The target is a DUF551 domain-containing protein from Erwiniaceae.

Target sequence: MLKSFKWVEVGGDIPSDVLSTAYETGAGRVICAVCEVDEALQGVGFPRLVWAYLDMDYNGMICRNTGQDISQYVVRWLPVDGAA

Starting nanobody (both chains are numbered sequentially): EVQLVESGGGLVQAGGSLRLSCAASGFDFSRDNLYWYRQAPGKEREWVAAILIGFPNSYADSVKGRFTISRDNSKNTVYLQMNSLKPEDTAVYYCNVREIRSPISKDEYWGQGTQVTVSS

A model of the two together, with the target as the first chain:
């Protein structure tokens, strides 16, 4: 039984197969993701899709390039395999 | 109970100005992102302007230089100053507060809207 990851809508439950991809880093337990950000954040120069990670200990989505918490701007996010 | 109430809409000649207000009750939005959207008849709702915590205010290209978003935290109110109005600015204008603190939670509030009509 193989599964591929799908976009996770903000406000929805995180699927258990996505939760199982969480892994330890020096910064804590994370799930790697690609995030679609809202139009307002795009208006100040962000691309529509950004690399990020869900910090499971902090409980927030962190932009990889800037280190900023972008949770308020996420429309949906796509889990990715961070170990590869 | 959270409520957002827009006001300040009306009929105005092209080239005129209006100032919209959105007053919040039951909720302190001083730490939230604040948005204005609009929807013209027969069109999809479109983003207009935002106050972003930690970033500059942001505007859609169609309104840059003409519209200014601001807020007064003491009155729990966000404003949209609309100058140099054009017939294509005719729409119902909505304010929106989005409390997304985590990818798994979503609190979003909309006002009822205020009509803006710009005659040529």
């Amino acid at each position: 039984m193989l599964k591929s990851f799908k976009w996770v809508e903000v406000g929805g439950d995180i699927p258990s197969d996505v939760l199982s991809t969480a892994y330890e880093t020096g910064a804590g337990r994370v799930i790697c993701a690609v995030c679609e950000v809202d139009e307002a954040l795009q208006g100040v120069g962000f691309p529509r899709l950004v690399w990020a990670y869900l910090d499971m200990d902090y409980n927030g989505m962190i932009c990889r390039n800037t280190g900023q918490d972008i949770s308020q701007y996420v429309v949906r996010w796509l889990p990715v395999d961070g170990a590869a | 109970e959270v409520q957002l109430v827009e006001s300040g809409g009306g009929l105005v000649q092209a080239g005129g100005s209006l100032r919209l207000s959105c007053a919040a009750s039951g909720f302190d939005f001083s730490r939230d992102n604040l948005y204005w959207y609009r929807q013209a008849p027969g069109k999809e709702r479109e983003w207009v302007a935002a106050i972003l915590i930690g970033f500059p205010n942001s505007y859609a290209d169609s309104v840059k230089g003409r519209f200014t978003i601001s807020r007064d935290n003491s009155k729990n109110t966000v404003y949209l100053q609309m100058n140099s109005l054009k017939p294509e600015d005719t729409a119902v204008y909505y304010c929106n507060v989005r409390e997304i603190r985590s990818p798994i939670s979503k609190d979003e509030y909309w006002g009822q809207g205020t009509q803006v009509t710009v005659s040529s």

All structures and outcomes here are computed, not measured, with binding changes reflecting how a model rates each variant's interface.

## Mutant 1

Problem: What does F55L, in the nanobody's CDR2, do to predicted binding?

Solution: It is predicted to be harmful, so the starting design remains the incumbent, the best so far. F55 nestles among target L41, V44, F46, Q68 and Y73, whereas the leucine mutant cannot be placed reliably. Leucine is hydrophobic too, but probably cannot replace a broad, flat ring.

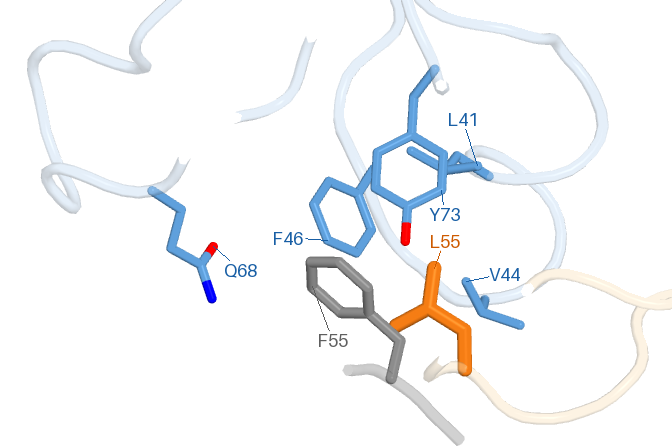
F55L beside target L41, V44, F46 and Y73, with the old side chain gray, the new one orange and target residues blue. Throughout, dashed lines are the polar contacts of just the one model drawn; the description keeps to bonds found in a majority of the models.

## Mutant 2

Problem: How do P103G and I104M fare together in CDR3?

Solution: They come out ahead in the prediction and both enter the incumbent. Binder P103 lay against target L54 and M61, and I104 against I14. Now G103 only skims the surface, while M104 reaches target M61, S71 and V74 and forms a backbone-to-backbone hydrogen bond with N59. Glycine may free the loop to seat the flexible methionine, though neither mutation is tested alone.

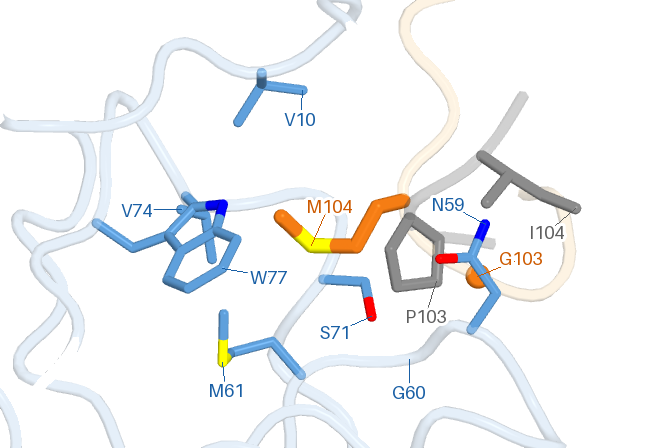
P103G and I104M near target N59, M61, S71 and V74, with the old binder overlaid on the new pose.

## Mutant 3

Problem: What follows from S58A in CDR2 plus G103Q in CDR3?

Solution: The modelled interaction gets weaker. Without its hydroxyl, binder position 58 still touches target A40 but cannot hydrogen-bond to its backbone. Q103 settles against target N59, while binder M104 loses its bond to that residue. Either loss could matter.

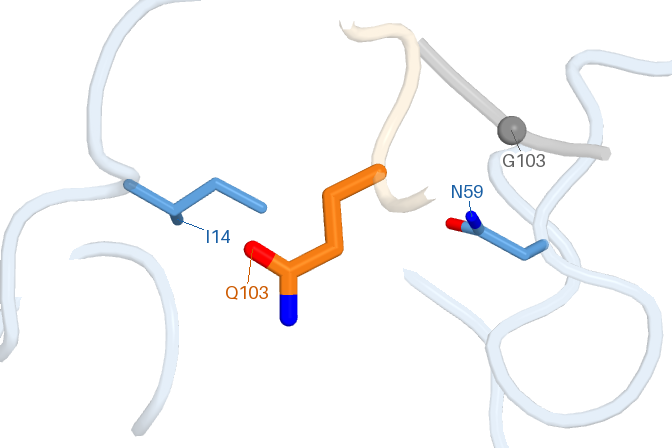
G103Q near target I14 and N59, with the old binder overlaid on the new pose.

## Mutant 4

Problem: Does the incumbent benefit from N33R in CDR1 with S58N in CDR2?

Solution: The pair is a predicted loss. Binder position 33 trades a hydrogen bond with target Y73 for one with the backbone of Q72. N58 bonds to the backbone of target A40 and Q42, while binder P56 leaves target V44. The new contacts look reasonable and do not readily explain the decline.

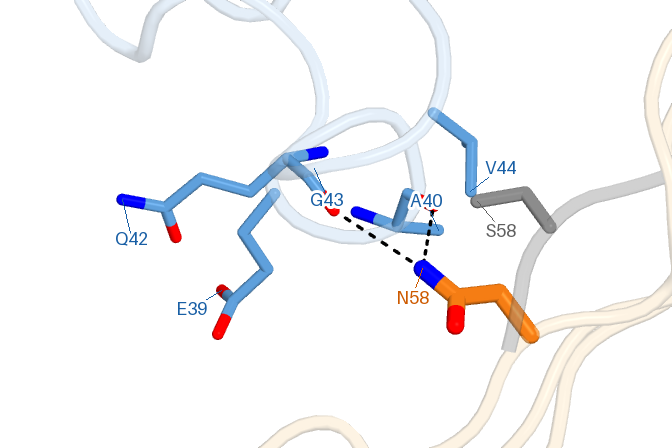
S58N beside target A40, Q42 and V44.

## Mutant 5

Problem: How does F55I in CDR2 compare with the incumbent?

Solution: It falls far behind in the prediction. The ring that sat among target L41, V44, F46 and Y73 is gone, and no dependable binding mode emerges. As with leucine, a smaller aliphatic side chain seems a poor match for this partly aromatic patch.

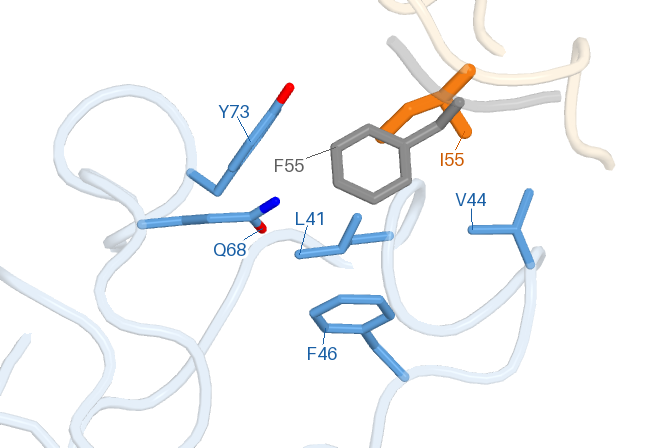
F55I among target L41, V44, F46 and Y73.

## Mutant 6

Problem: What happens with Y35E in CDR1 and F55S in CDR2?

Solution: The predicted loss is large, and the complex is too uncertain to read. Binder Y35 had hydrogen-bonded to target D38, which a glutamate would likely repel. Serine also strips away the F55 ring, and the earlier mutants there suggest that this alone could suffice.

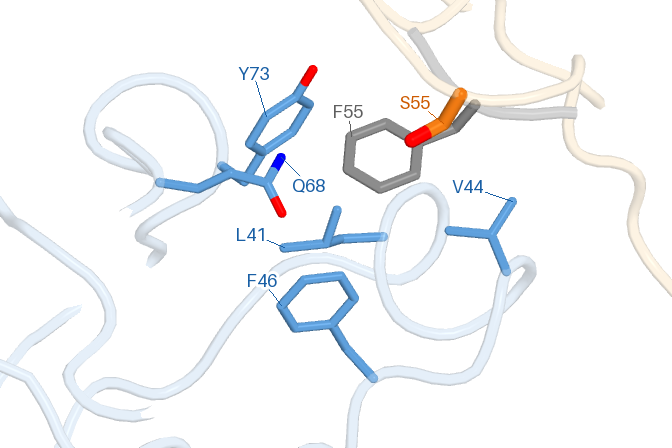
F55S beside target L41, V44, F46 and Y73.

## Mutant 7

Problem: Where does Y35W in CDR1, with P56T in CDR2, leave the design?

Solution: The pair is predicted to be harmless but no improvement, so the incumbent stays. Binder W35 preserves the hydrogen bond to target D38, suggesting that another aromatic donor can serve. T56 merely grazes target V44, but binder L52 picks up that contact.

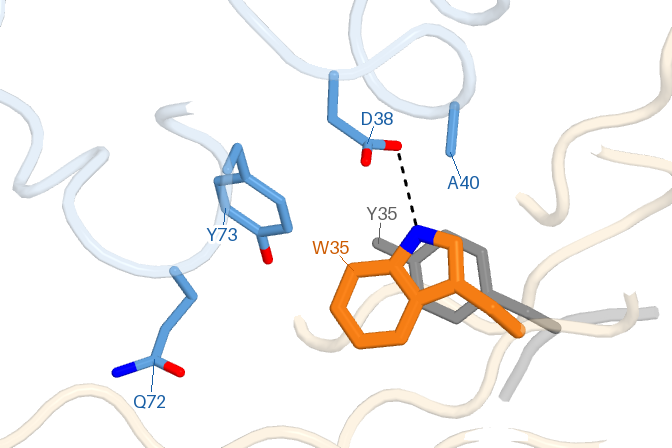
Y35W near target D38, A40 and Y73.

## Mutant 8

Problem: What is the effect of N33P in CDR1?

Solution: The modelled interaction gets stronger, and N33P joins the incumbent. Asparagine hydrogen-bonded to target Y73, and proline rests against it instead. Binder L52 regains target V44, although M104 loses its backbone bond to target N59. Proline often pairs well with aromatic rings and stiffens a loop, which may outweigh the lost hydrogen bonds.

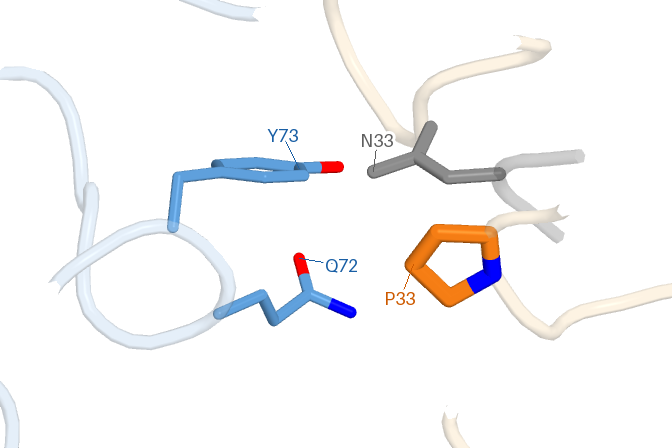
N33P beside target Q72 and Y73.

## Mutant 9

Problem: What comes of exchanging isomers in CDR2, with L52I?

Solution: It is predicted to be very harmful. Binder L52 fits between target A40, L41, V44 and Y73, but the isoleucine mutant finds no convincing placement. Isoleucine branches closer to the backbone, so shape probably matters here as well as hydrophobicity.

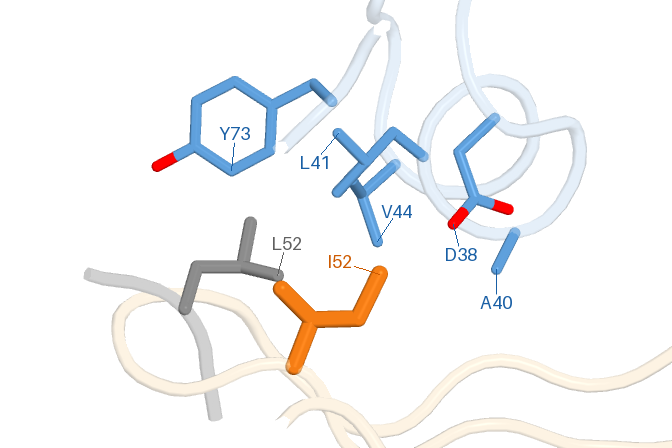
L52I among target A40, L41, V44 and Y73.

## Mutant 10

Problem: How does the design respond to I53V in CDR2 and S102I in CDR3?

Solution: A predicted gain carries both into the incumbent. Binder V53 retains the backbone hydrogen bond to target Y73. S102 hardly reached target N59, whereas I102 lies against L54, M61, S71 and V74, largely taking over from binder M104. Binder I100 also gains target V10. Covering this mostly hydrophobic patch is a plausible cause, though the pair does not isolate it.

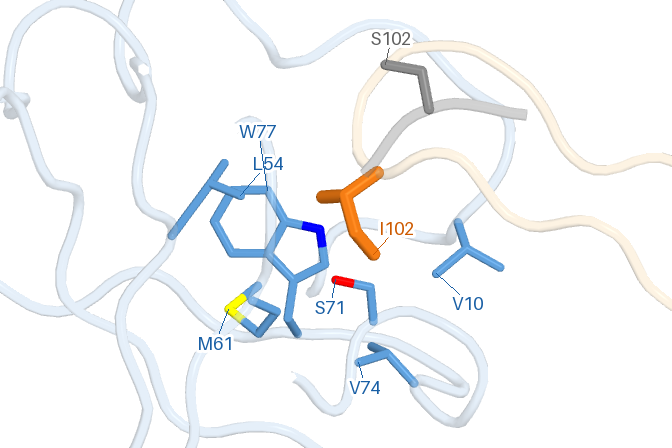
S102I near target L54, M61, S71 and V74, with the old binder overlaid on the new pose.

## Mutant 11

Problem: What do I100R and G103P, both in CDR3, bring?

Solution: They come out behind in the prediction. Binder R100 keeps target Q72 but gives up V10, as does binder K106. P103 touches target I14, which glycine only brushed. The cost could lie in uncovering V10, in stiffening the loop, or both.

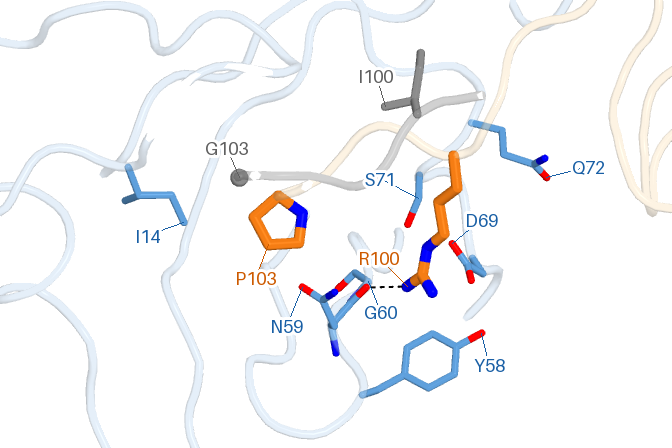
I100R and G103P near target I14, N59, S71 and Q72.

## Mutant 12

Problem: How does I102R in CDR3 change the modelled interaction?

Solution: It gets weaker. Binder position 102 abandons target L54, M61, S71 and V74 for N59, and binder I100 loses target V10. A new backbone bond from binder M104 to target G11 does not compensate. With no other mutation present, this supports a preference for a nonpolar side chain over a charged one.

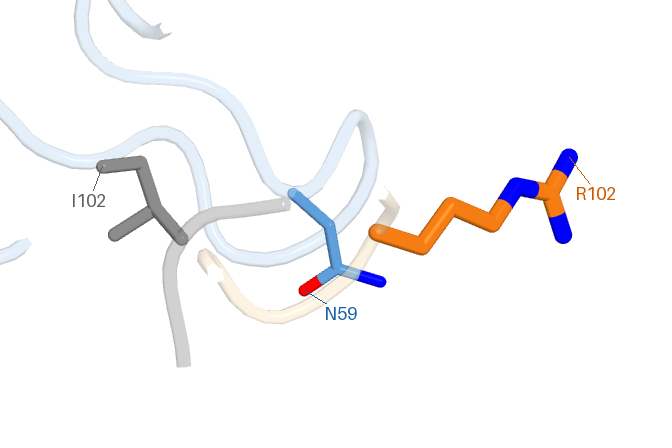
I102R near target N59, with the old binder overlaid on the new pose.

## Mutant 13

Problem: What results from Y35K in CDR1 with I102E in CDR3?

Solution: The combination is predicted to be harmful. Binder K35 forms a salt bridge with target D38, but binder R98 loses its own, and tyrosine's contact with target A40 disappears. E102 leaves the hydrophobic patch and scarcely meets target N59. That echoes I102R, although the two mutations' effects cannot be separated.

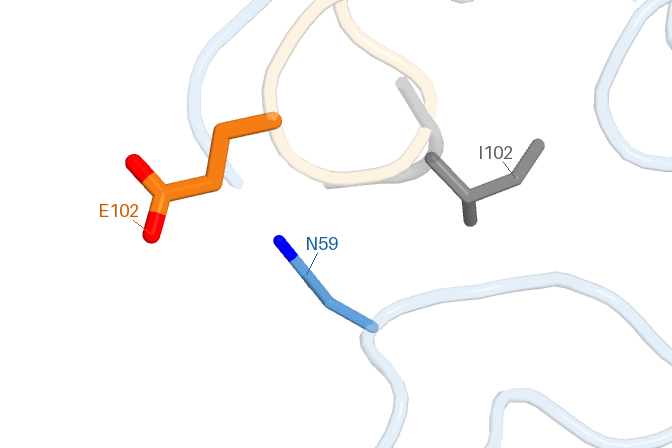
I102E near target N59, with the old binder overlaid on the new pose.

## Mutant 14

Problem: Does V53A in CDR2 make a difference?

Solution: The prediction is about level, and the incumbent keeps valine. Binder position 53 bonds to target Y73 through its backbone, which alanine does just as well. That probably explains why trimming the side chain is tolerated.

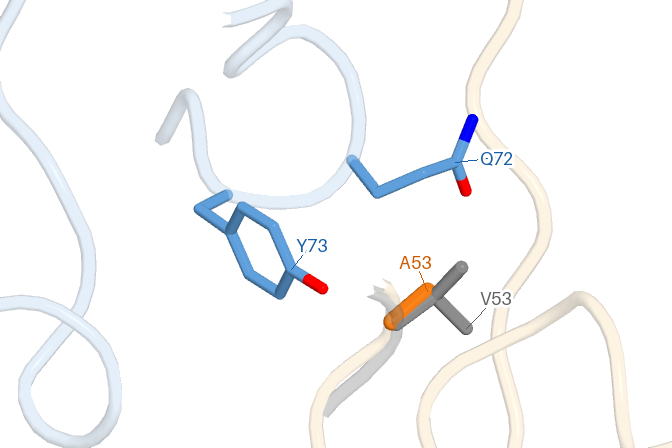
V53A beside target Q72 and Y73.

## Mutant 15

Problem: How do S58L in CDR2 and S105Y in CDR3 perform?

Solution: The modelled interaction gets much weaker, with no trustworthy arrangement of the chains. Binder S58 had hydrogen-bonded to the backbone of target A40, which leucine's side chain cannot do, while S105 was only just in reach of target G11. Either bulkier residue might crowd the interface.

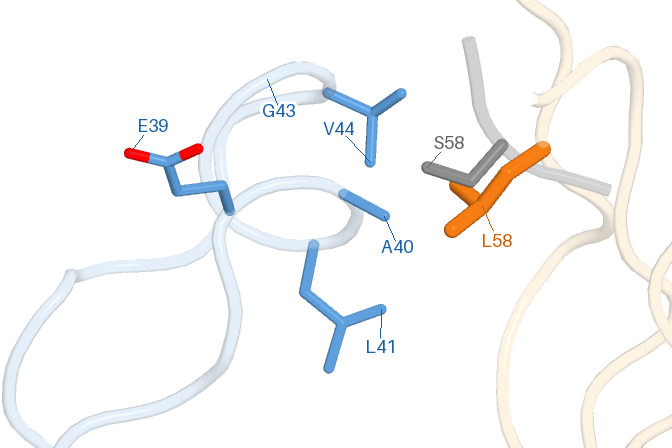
S58L beside target E39, A40 and V44.

## Mutant 16

Problem: What is the outcome of L52F with V53L in CDR2?

Solution: They land far behind in the prediction, leaving the pose unresolved. Phenylalanine may overfill the space that binder L52 occupied among target A40, L41, V44 and Y73. This fits the sensitivity seen with L52I, but V53L could contribute by disturbing the backbone bond to Y73.

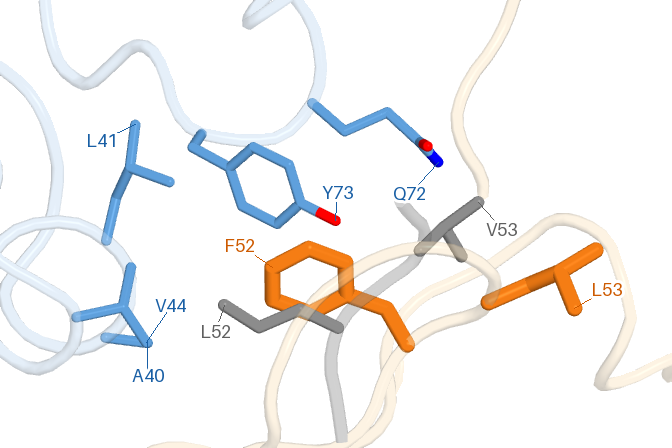
L52F and V53L near target A40, L41, V44 and Y73, with the mutant overlaid on the earlier pose.

## What the predictions favor

The best design is mutant 10, carrying N33P, I53V, S102I, P103G and I104M. It comes out far ahead of the start in the prediction, with a confidently modelled interface.

Final sequence: EVQLVESGGGLVQAGGSLRLSCAASGFDFSRDPLYWYRQAPGKEREWVAAILVGFPNSYADSVKGRFTISRDNSKNTVYLQMNSLKPEDTAVYYCNVREIRIGMSKDEYWGQGTQVTVSS

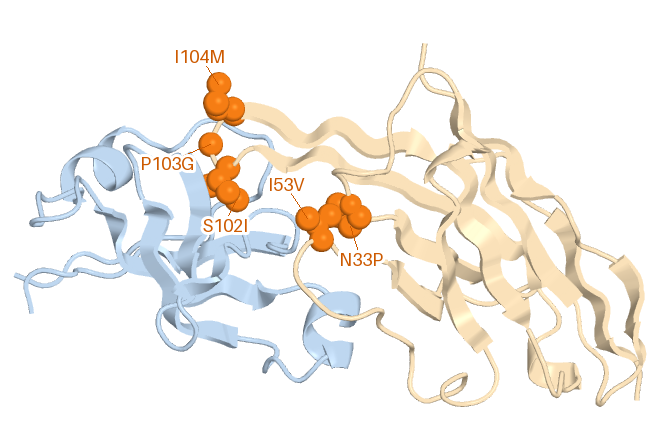
The final complex, with the target pale blue, the binder pale orange and the mutated side chains as orange spheres.

The predictions favor closely fitted hydrophobic side chains around target L41, V44, F46 and Y73: phenylalanine at binder position 55, leucine at 52 and proline at 33. Binder position 53 contributes through its backbone and can be small. The patch at target L54, M61 and V74 favors a nonpolar residue such as isoleucine at binder position 102. The best design pairs this with a flexible G103, and with I100 against target V10.

Polar contacts complete the modelled interface. Target D38 takes a salt bridge from binder R98 and a hydrogen bond from an aromatic donor at 35, while the backbone of target A40 accepts a hydrogen bond from the small binder S58.

The clearest things to avoid, by these predictions, are removing the ring at binder position 55, reshaping L52 and putting a charge at 102. Charges at 35 and 100 and replacements for S58 also fare poorly, though only ever in company with other mutations.